User: The target is a cupin domain-containing protein from Actinomycetes, and the binder is a nanobody, each numbered sequentially along its chain.

Target: MRTLALRGGARVAVVPAEWCDAFGVVIRGRVQLELRDSEPGPILGRGAGFWLRGTGVRALRNPGRRTAKVRVVTPGPARSPASRGTL

Starting nanobody: EVQLLESGGGEVQPGGSLRLSCAASGFTDPIVSMSWYRQAPGKQREWVSTINDQGSTFYAESVKGRFTISRDNAKNTLYLQMSSLRAEDTAVYYCATLTMRDRGGDPHFTFSWGQGTLVTVKP

Co-folded model of the target and the binder:
């Protein structure tokens, strides 16, 4: 579990190895997704979840002046390990 | 505890359509997002699509343009409309939810999984 902090105006490139099958949630401020060819994507506010791997998202931007924070959440194993994702 | 029940799977010919449903119940924390994953025989589970609590939708490149995710907030039901199905779409499809509990500025997150529904696209 880790938290990314983006100062106002910051851009953080999406590195596939860092995101793998992890899920992002904005926990403070707002983050704008940047698509391929620097095309601007949706602006996501606090509580918004998003997925990056395989979606065409290339970077995260903080369009505001205040620090934004994104929590990286990894899917955990189910309570019944024998029947879920055990391969 | 969160319970997720998928339905709507079945057999279909290539080019066909199916609509999957996932009923969610028993949650005590706000749902941040709902997602579909799939697992084909002999392959790792892969992400398919997500809808968040603000209505934004996200799709894997392999399904973009063919699948549509939606959510009925009144029924807490997640849908996946699948069109132009191909043999490569054959898999067990799983519903998943991400919930968040605010713990004084340090949120705690929980993933919950359904049991899956089988989609078979005949060659």
């Amino acid at each position: 579990m880790r938290t990314l902090a983006l100062r106002g105006g910051a851009r953080v490139a999406v590195v596939p190895a860092e995101w793998c099958d992890a899920f992002g949630v904005v926990i403070r401020g707002r983050v704008q997704l940047e698509l391929r060819d620097s095309e601007p994507g949706p602006i996501l506010g606090r509580g918004a979840g998003f997925w990056l791997r395989g979606t065409g998202v290339r970077a995260l931007r903080n369009p505001g002046r205040r620090t934004a924070k994104v929590r990286v959440v990894t899917p955990g194993p189910a309570r019944s390990p024998a029947s879920r994702g055990t391969l | 505890e969160v319970q997720l029940l998928e339905s709507g799977g079945g057999e279909v010919q290539p080019g066909g359509s199916l609509r999957l449903s996932c009923a969610a119940s028993g949650f005590t924390d706000p749902i941040v997002s709902m997602s579909w994953y799939r697992q084909a025989p002999g392959k790792q589970r892969e992400w398919v699509s997500t809808i968040n609590d603000q209505g934004s939708t996200f799709y894997a490149e392999s399904v973009k343009g063919r699948f549509t995710i939606s959510r009925d907030n009144a029924k807490n039901t997640l849908y996946l409309q699948m069109s132009s199905l191909r043999a490569e779409d054959t898999a067990v499809y799983y519903c998943a939810t991400l919930t968040m509990r605010d713990r004084g500025g340090d949120p705690h997150f929980t993933f919950s999984w359904g049991q899956g529904t089988l989609v078979t696209v005949k060659p």

Advisor: Nothing here is measured in a lab, as every structure and every effect is a computed prediction.

User: True or false: relative to the starting parent, D102Y/F109S in the binder would favor binding.

Advisor: False; it is predicted to disfavor binding. Both positions lie in CDR3. In the parent, D102 forms a salt bridge with target R46, and F109 rests against target V25, I27, R71 and V73. Tyrosine removes the negative charge, while serine removes a large hydrophobic ring. Either loss could matter, but the mutant has no reliable modelled pose, so its contacts are unknown.

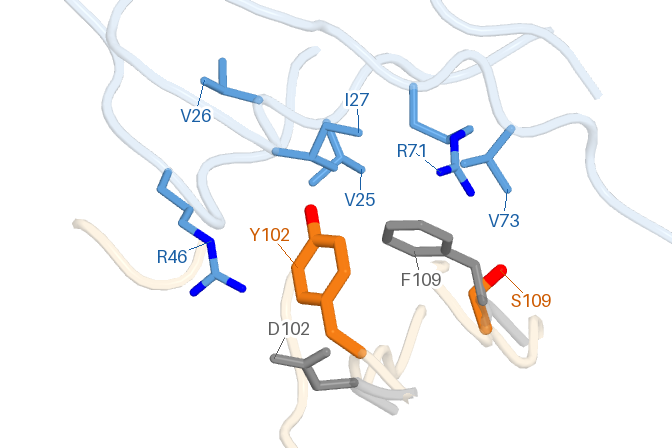
D102Y/F109S is overlaid on the parent's pose near target V25, I27, R46, R71 and V73, with old side chains gray, new ones orange and target residues blue. Each close-up shows one of several predicted models, with close polar atoms joined by dashes; only those that persist from model to model count as bonds in the text.

User: Describe the change in predicted affinity resulting from S56L.

Advisor: Predicted affinity rises, and this mutant becomes the parent. In CDR2, S56 only grazes target L44, whereas leucine packs against target P42. Nearby, binder Q54 gains contact with target L44 and hydrogen bonds to the backbone of target I43 and G45. A nonpolar side chain probably helps seat the loop along this strand. The gain comes even though binder E1 and E61 lose salt bridges to target R79 and R36, and E61 loses a backbone hydrogen bond with target G54.

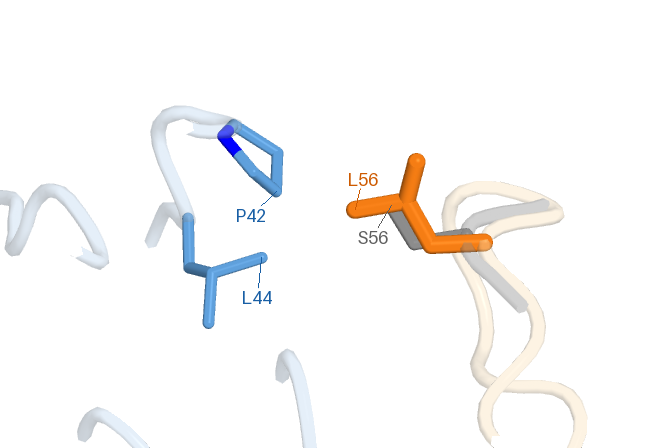
S56L is shown beside target P42 and L44.

User: What's the verdict on N52S/F58Y?

Advisor: Unfavorable, with much weaker predicted binding. In the parent's CDR2, N52 lies against target G49 and hydrogen-bonds to its backbone, while F58 contacts target L33 and F50. Serine may be too short for that bond, and tyrosine brings a hydroxyl to a greasy patch. The mutant cannot be placed with confidence, so both explanations are tentative.

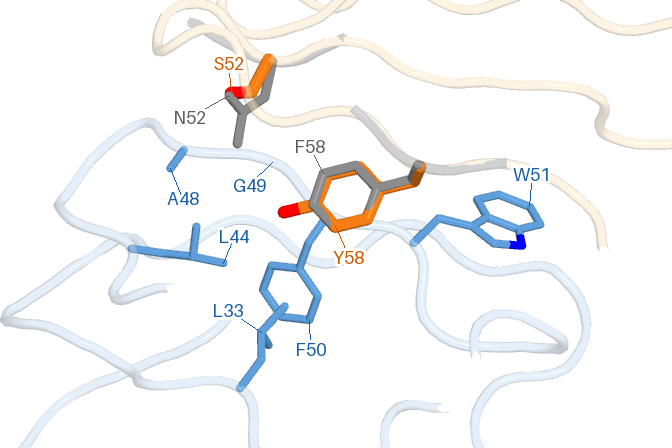
N52S/F58Y is overlaid on the parent's pose near target L33, G49 and F50.

User: Tell me whether M100I leaves the nanobody binding better or worse than the parent.

Advisor: Far worse, by prediction. M100 in CDR3 only brushes target V25, I27, R46 and G47, and the mutant has no dependable pose. Such light contacts do not explain so large a drop. Possibly isoleucine, which branches next to the backbone, fits the loop less well than flexible methionine.

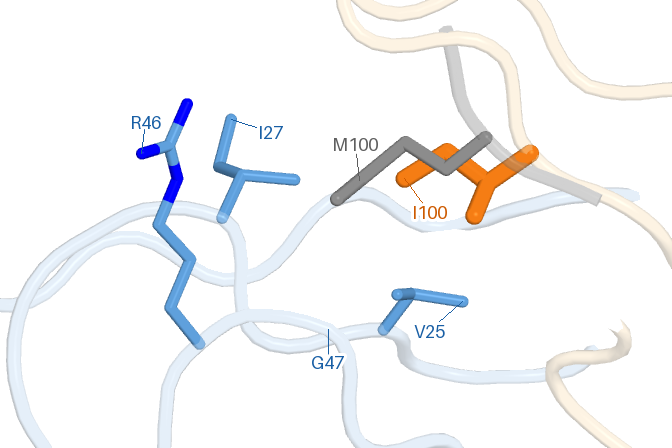
M100I is shown with target V25, I27, R46 and G47.

User: Does D102R make the binder–target association less stable?

Advisor: Yes, the association is predicted to be much less stable. The substitution replaces the acidic partner of target R46 with another positive charge. No trustworthy pose emerges, but trading attraction for repulsion is a likely cause.

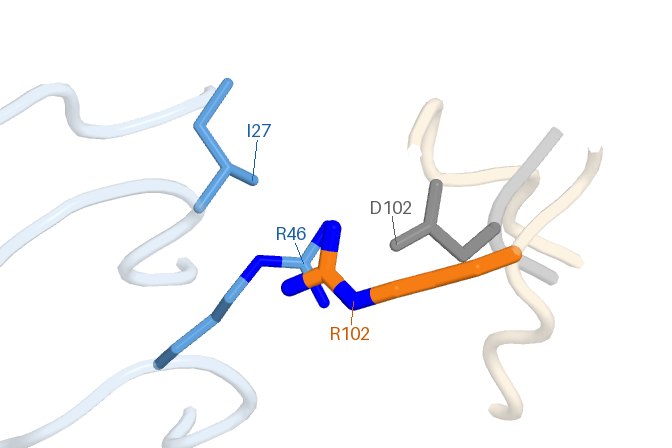
D102R is overlaid on the parent's pose near target I27 and R46.

User: True or false: relative to the parent, L56V/D106E would favor binding.

Advisor: True, according to the prediction, and both substitutions carry forward. Valine keeps the contact that leucine makes with target P42. In CDR3, D106 barely reaches target R71 in this parent, whereas glutamate, one carbon longer, forms a salt bridge with it. The extra reach plausibly helps, though neither substitution is tested alone.

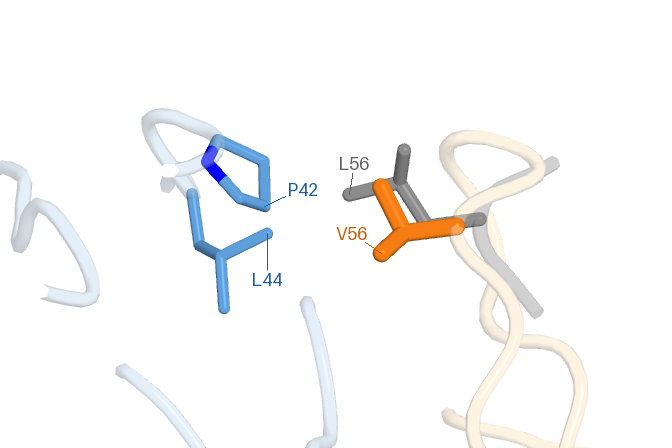
L56V is shown beside target P42 and L44.

User: How does predicted affinity change with F58W?

Advisor: Predicted affinity falls sharply. F58 sits against target L33 and F50, and tryptophan keeps both while also reaching target L44, G49 and T55. The added contacts do not account for the loss. The larger ring may crowd the site or shift CDR2 unfavorably, so touching more of the target need not mean fitting it better.

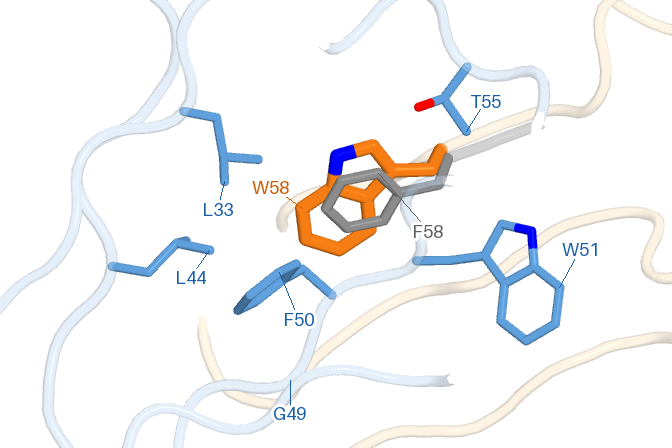
F58W is shown among target L33, L44, G49, F50 and T55.

User: What's the verdict on D53M/V56L?

Advisor: Neutral. Predicted binding is about unchanged, and the parent stays. In CDR2, D53 skims target R46, G47 and A48, and methionine finds no lasting contact. Leucine at 56 keeps target P42 and adds target L44, with no net benefit for the pair. Position 56 seems to accept either aliphatic residue.

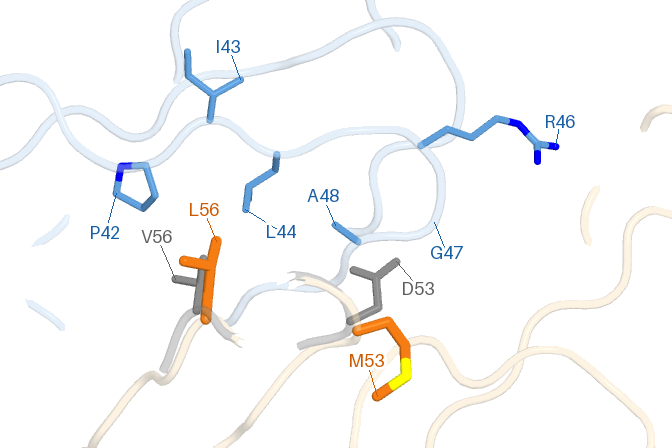
D53M/V56L is shown near target P42, L44, R46, G47 and A48.

User: Tell me whether Q54E/D102Y binds better or worse than the parent.

Advisor: Much worse, as modelled. Q54 in CDR2 hydrogen-bonds to the backbone of target I43 and G45 and lies against target L44 and A48. Glutamate has a similar shape but cannot donate hydrogen bonds to backbone carbonyls. D102Y also removes the charge that pairs with target R46. The mutant's pose is uncertain, and the blame cannot be divided between the two.

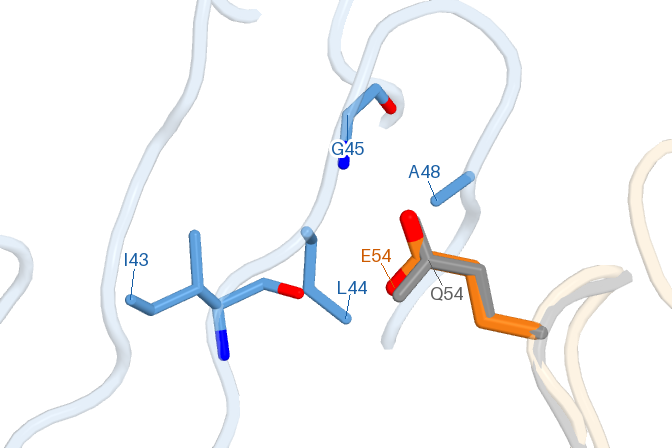
Q54E is overlaid on the parent's pose near target I43, L44, G45 and A48.

User: Does V32S/D53S make the association less stable?

Advisor: No, the predicted association becomes more stable, and this is the new parent. In CDR1, V32 leans on target V25. Serine instead hydrogen-bonds to the backbone of target G47 and G49, and its own backbone also bonds with that of G49. At 53, serine stays lightly in touch with target G47 and A48 but no longer with R46, while binder M100 now packs against target R46 and G47. Small polar residues may let the binder settle closer to this glycine-rich stretch, although the credit belongs to the pair.

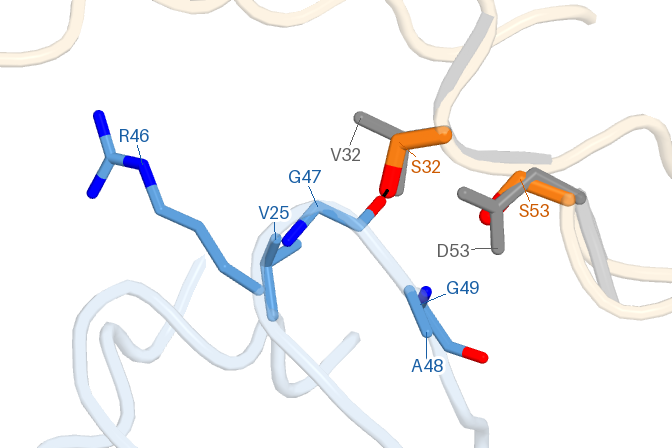
V32S/D53S is shown with target V25, R46, G47, A48 and G49.

User: True or false: relative to the parent, D102S/F111M would favor binding.

Advisor: False; it is expected to disfavor binding strongly. Serine at 102 keeps a hydrogen bond to target R46 but gives up the salt bridge. F111 in CDR3 covers target F23, V73, T74 and P75, of which methionine retains only F23 and P75. The lost charge pairing and the narrower packing could both contribute.

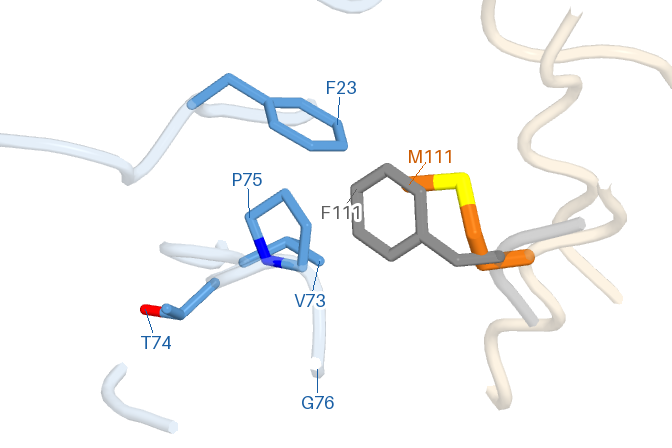
F111M is shown against target F23, V73, T74 and P75.

User: Describe the change in predicted affinity from N52S/S53A.

Advisor: Predicted affinity falls. Serine at 52 loses asparagine's hydrogen bond to target G49 and only grazes target L44, A48 and G49. Alanine at 53, like serine, makes little contact. Binder Q54 also loses its bond to target I43 and its packing with target L44. New contacts from binder S33 to target G49 and binder F58 to target T55 do not compensate, which suggests that asparagine helps anchor CDR2.

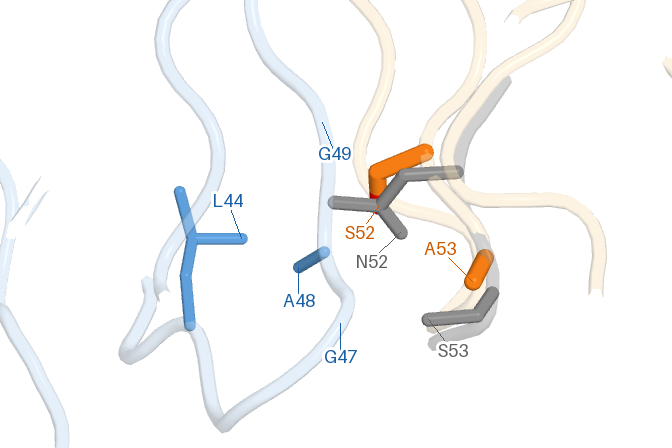
N52S/S53A is shown near target L44, G47, A48 and G49.

User: What's the verdict on S53D/F109L?

Advisor: Unfavorable, with weaker predicted binding. Aspartate at 53 presses against target A48, which serine only brushes. Leucine at 109 keeps target V25 and R71 but loses target V73, as does binder F111. Thinner coverage of that hydrophobic strand is a reasonable explanation, though the returning aspartate may also cost something.

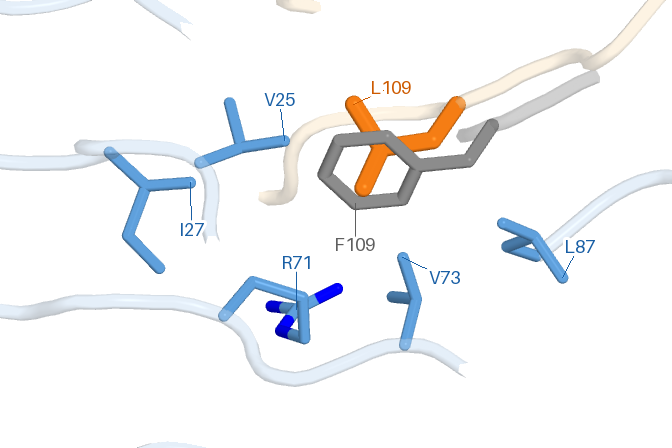
F109L is shown with target V25, I27, R71 and V73.

User: Tell me whether D102A/F111Y leaves binding better or worse than the parent's.

Advisor: Far worse in the prediction. Alanine cannot form the salt bridge and scarcely meets target R46. Tyrosine at 111 keeps target P75 but loses target F23, V73 and T74, and binder Q54 loses its bond to target I43. The added hydroxyl may suit this largely nonpolar patch poorly, but its effect cannot be separated from the missing charge.

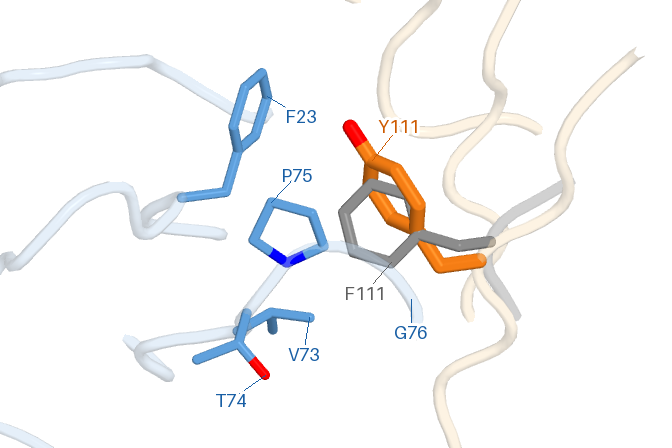
F111Y is shown near target F23, V73, T74 and P75.

User: Does S33M/N52V make the association less stable?

Advisor: Yes, the modelled association is much less stable. In CDR1, S33 hardly touches target F23, while methionine packs against both it and target G49. Valine at 52 still contacts target G49, but its side chain cannot hydrogen-bond. Elsewhere, binder T50 loses contact with target F23, binder Q54 its bond to target G45, and binder E106 its salt bridge with target R71. Added bulk, the lost polar anchor or both may unsettle the wider interface.

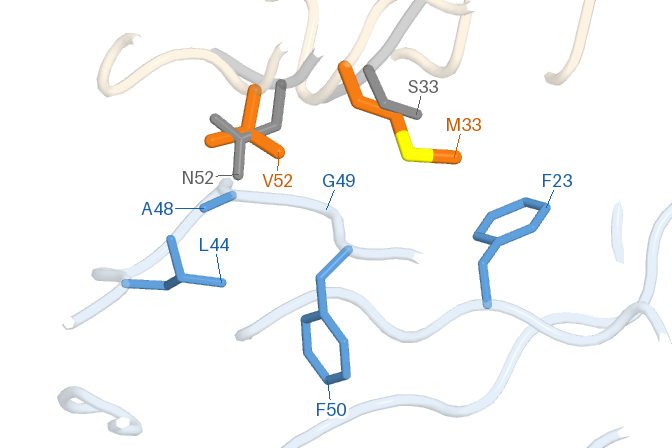
S33M/N52V is shown with target F23, A48, G49 and F50.

User: True or false: relative to the parent, S32V/S112Y would favor binding.

Advisor: False; predicted binding is essentially unaffected, so the parent stays. Valine at 32 trades the hydrogen bonds with target G47 and G49 for contact with target V25. Position 112 in CDR3 has no steady target contact as either residue. Binder M100 loses target G47, but binder S53 gains a hydrogen bond to that backbone, and binder framework residues Y37 and R45 pick up target W51 and A78. These exchanges may balance out, which cautions against crediting S32 alone for the earlier gain.

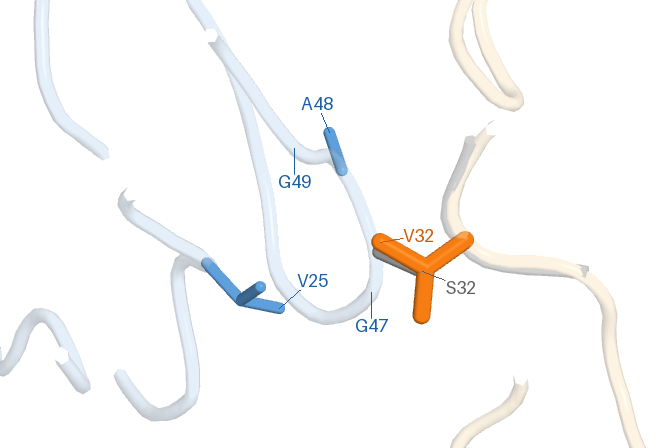
S32V is shown beside target V25, G47, A48 and G49.

User: Which design is best overall?

Advisor: The one carrying V32S/D53S/S56V/D106E relative to the start. It is predicted to bind far better than the starting nanobody, and its interface is modelled with confidence.

Its sequence: EVQLLESGGGEVQPGGSLRLSCAASGFTDPISSMSWYRQAPGKQREWVSTINSQGVTFYAESVKGRFTISRDNAKNTLYLQMSSLRAEDTAVYYCATLTMRDRGGEPHFTFSWGQGTLVTVKP

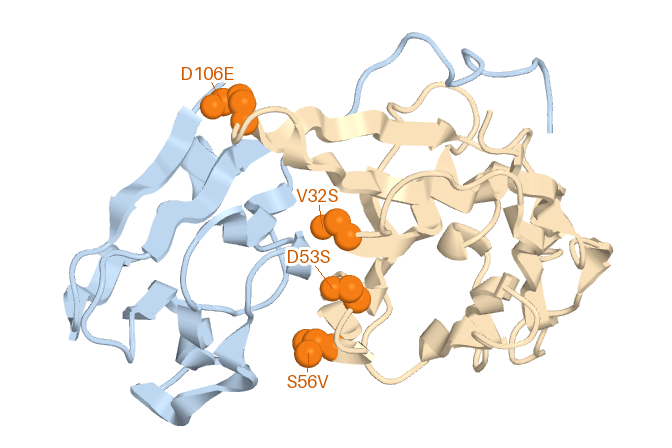
The whole final complex is shown with the target pale blue, the binder pale orange and the side chains that differ from the start as orange spheres.

User: What does this target want from a binder?

Advisor: The predictions favor acidic CDR3 residues facing the target's arginines: aspartate at 102 for R46 and, less certainly, glutamate at 106 for R71. They also favor phenylalanines on the hydrophobic strands, with binder F58 on target L33 and F50, F109 on target V25 and V73, and F111 on target F23 and the stretch from V73 to P75.

Along the target's backbone from I43 to G49, they favor neutral hydrogen-bonding side chains, namely binder N52 and Q54, with a small serine at 53 and either serine or valine at 32. Valine or leucine at 56 suits target P42, and methionine is preferred to isoleucine at 100.

The clearest things to avoid, each seen as a single substitution, are arginine at 102, tryptophan at 58 and isoleucine at 100. Mutants that replace N52, Q54, F109 or F111, or neutralize D102, also have weaker predicted binding, though that evidence comes only from paired substitutions.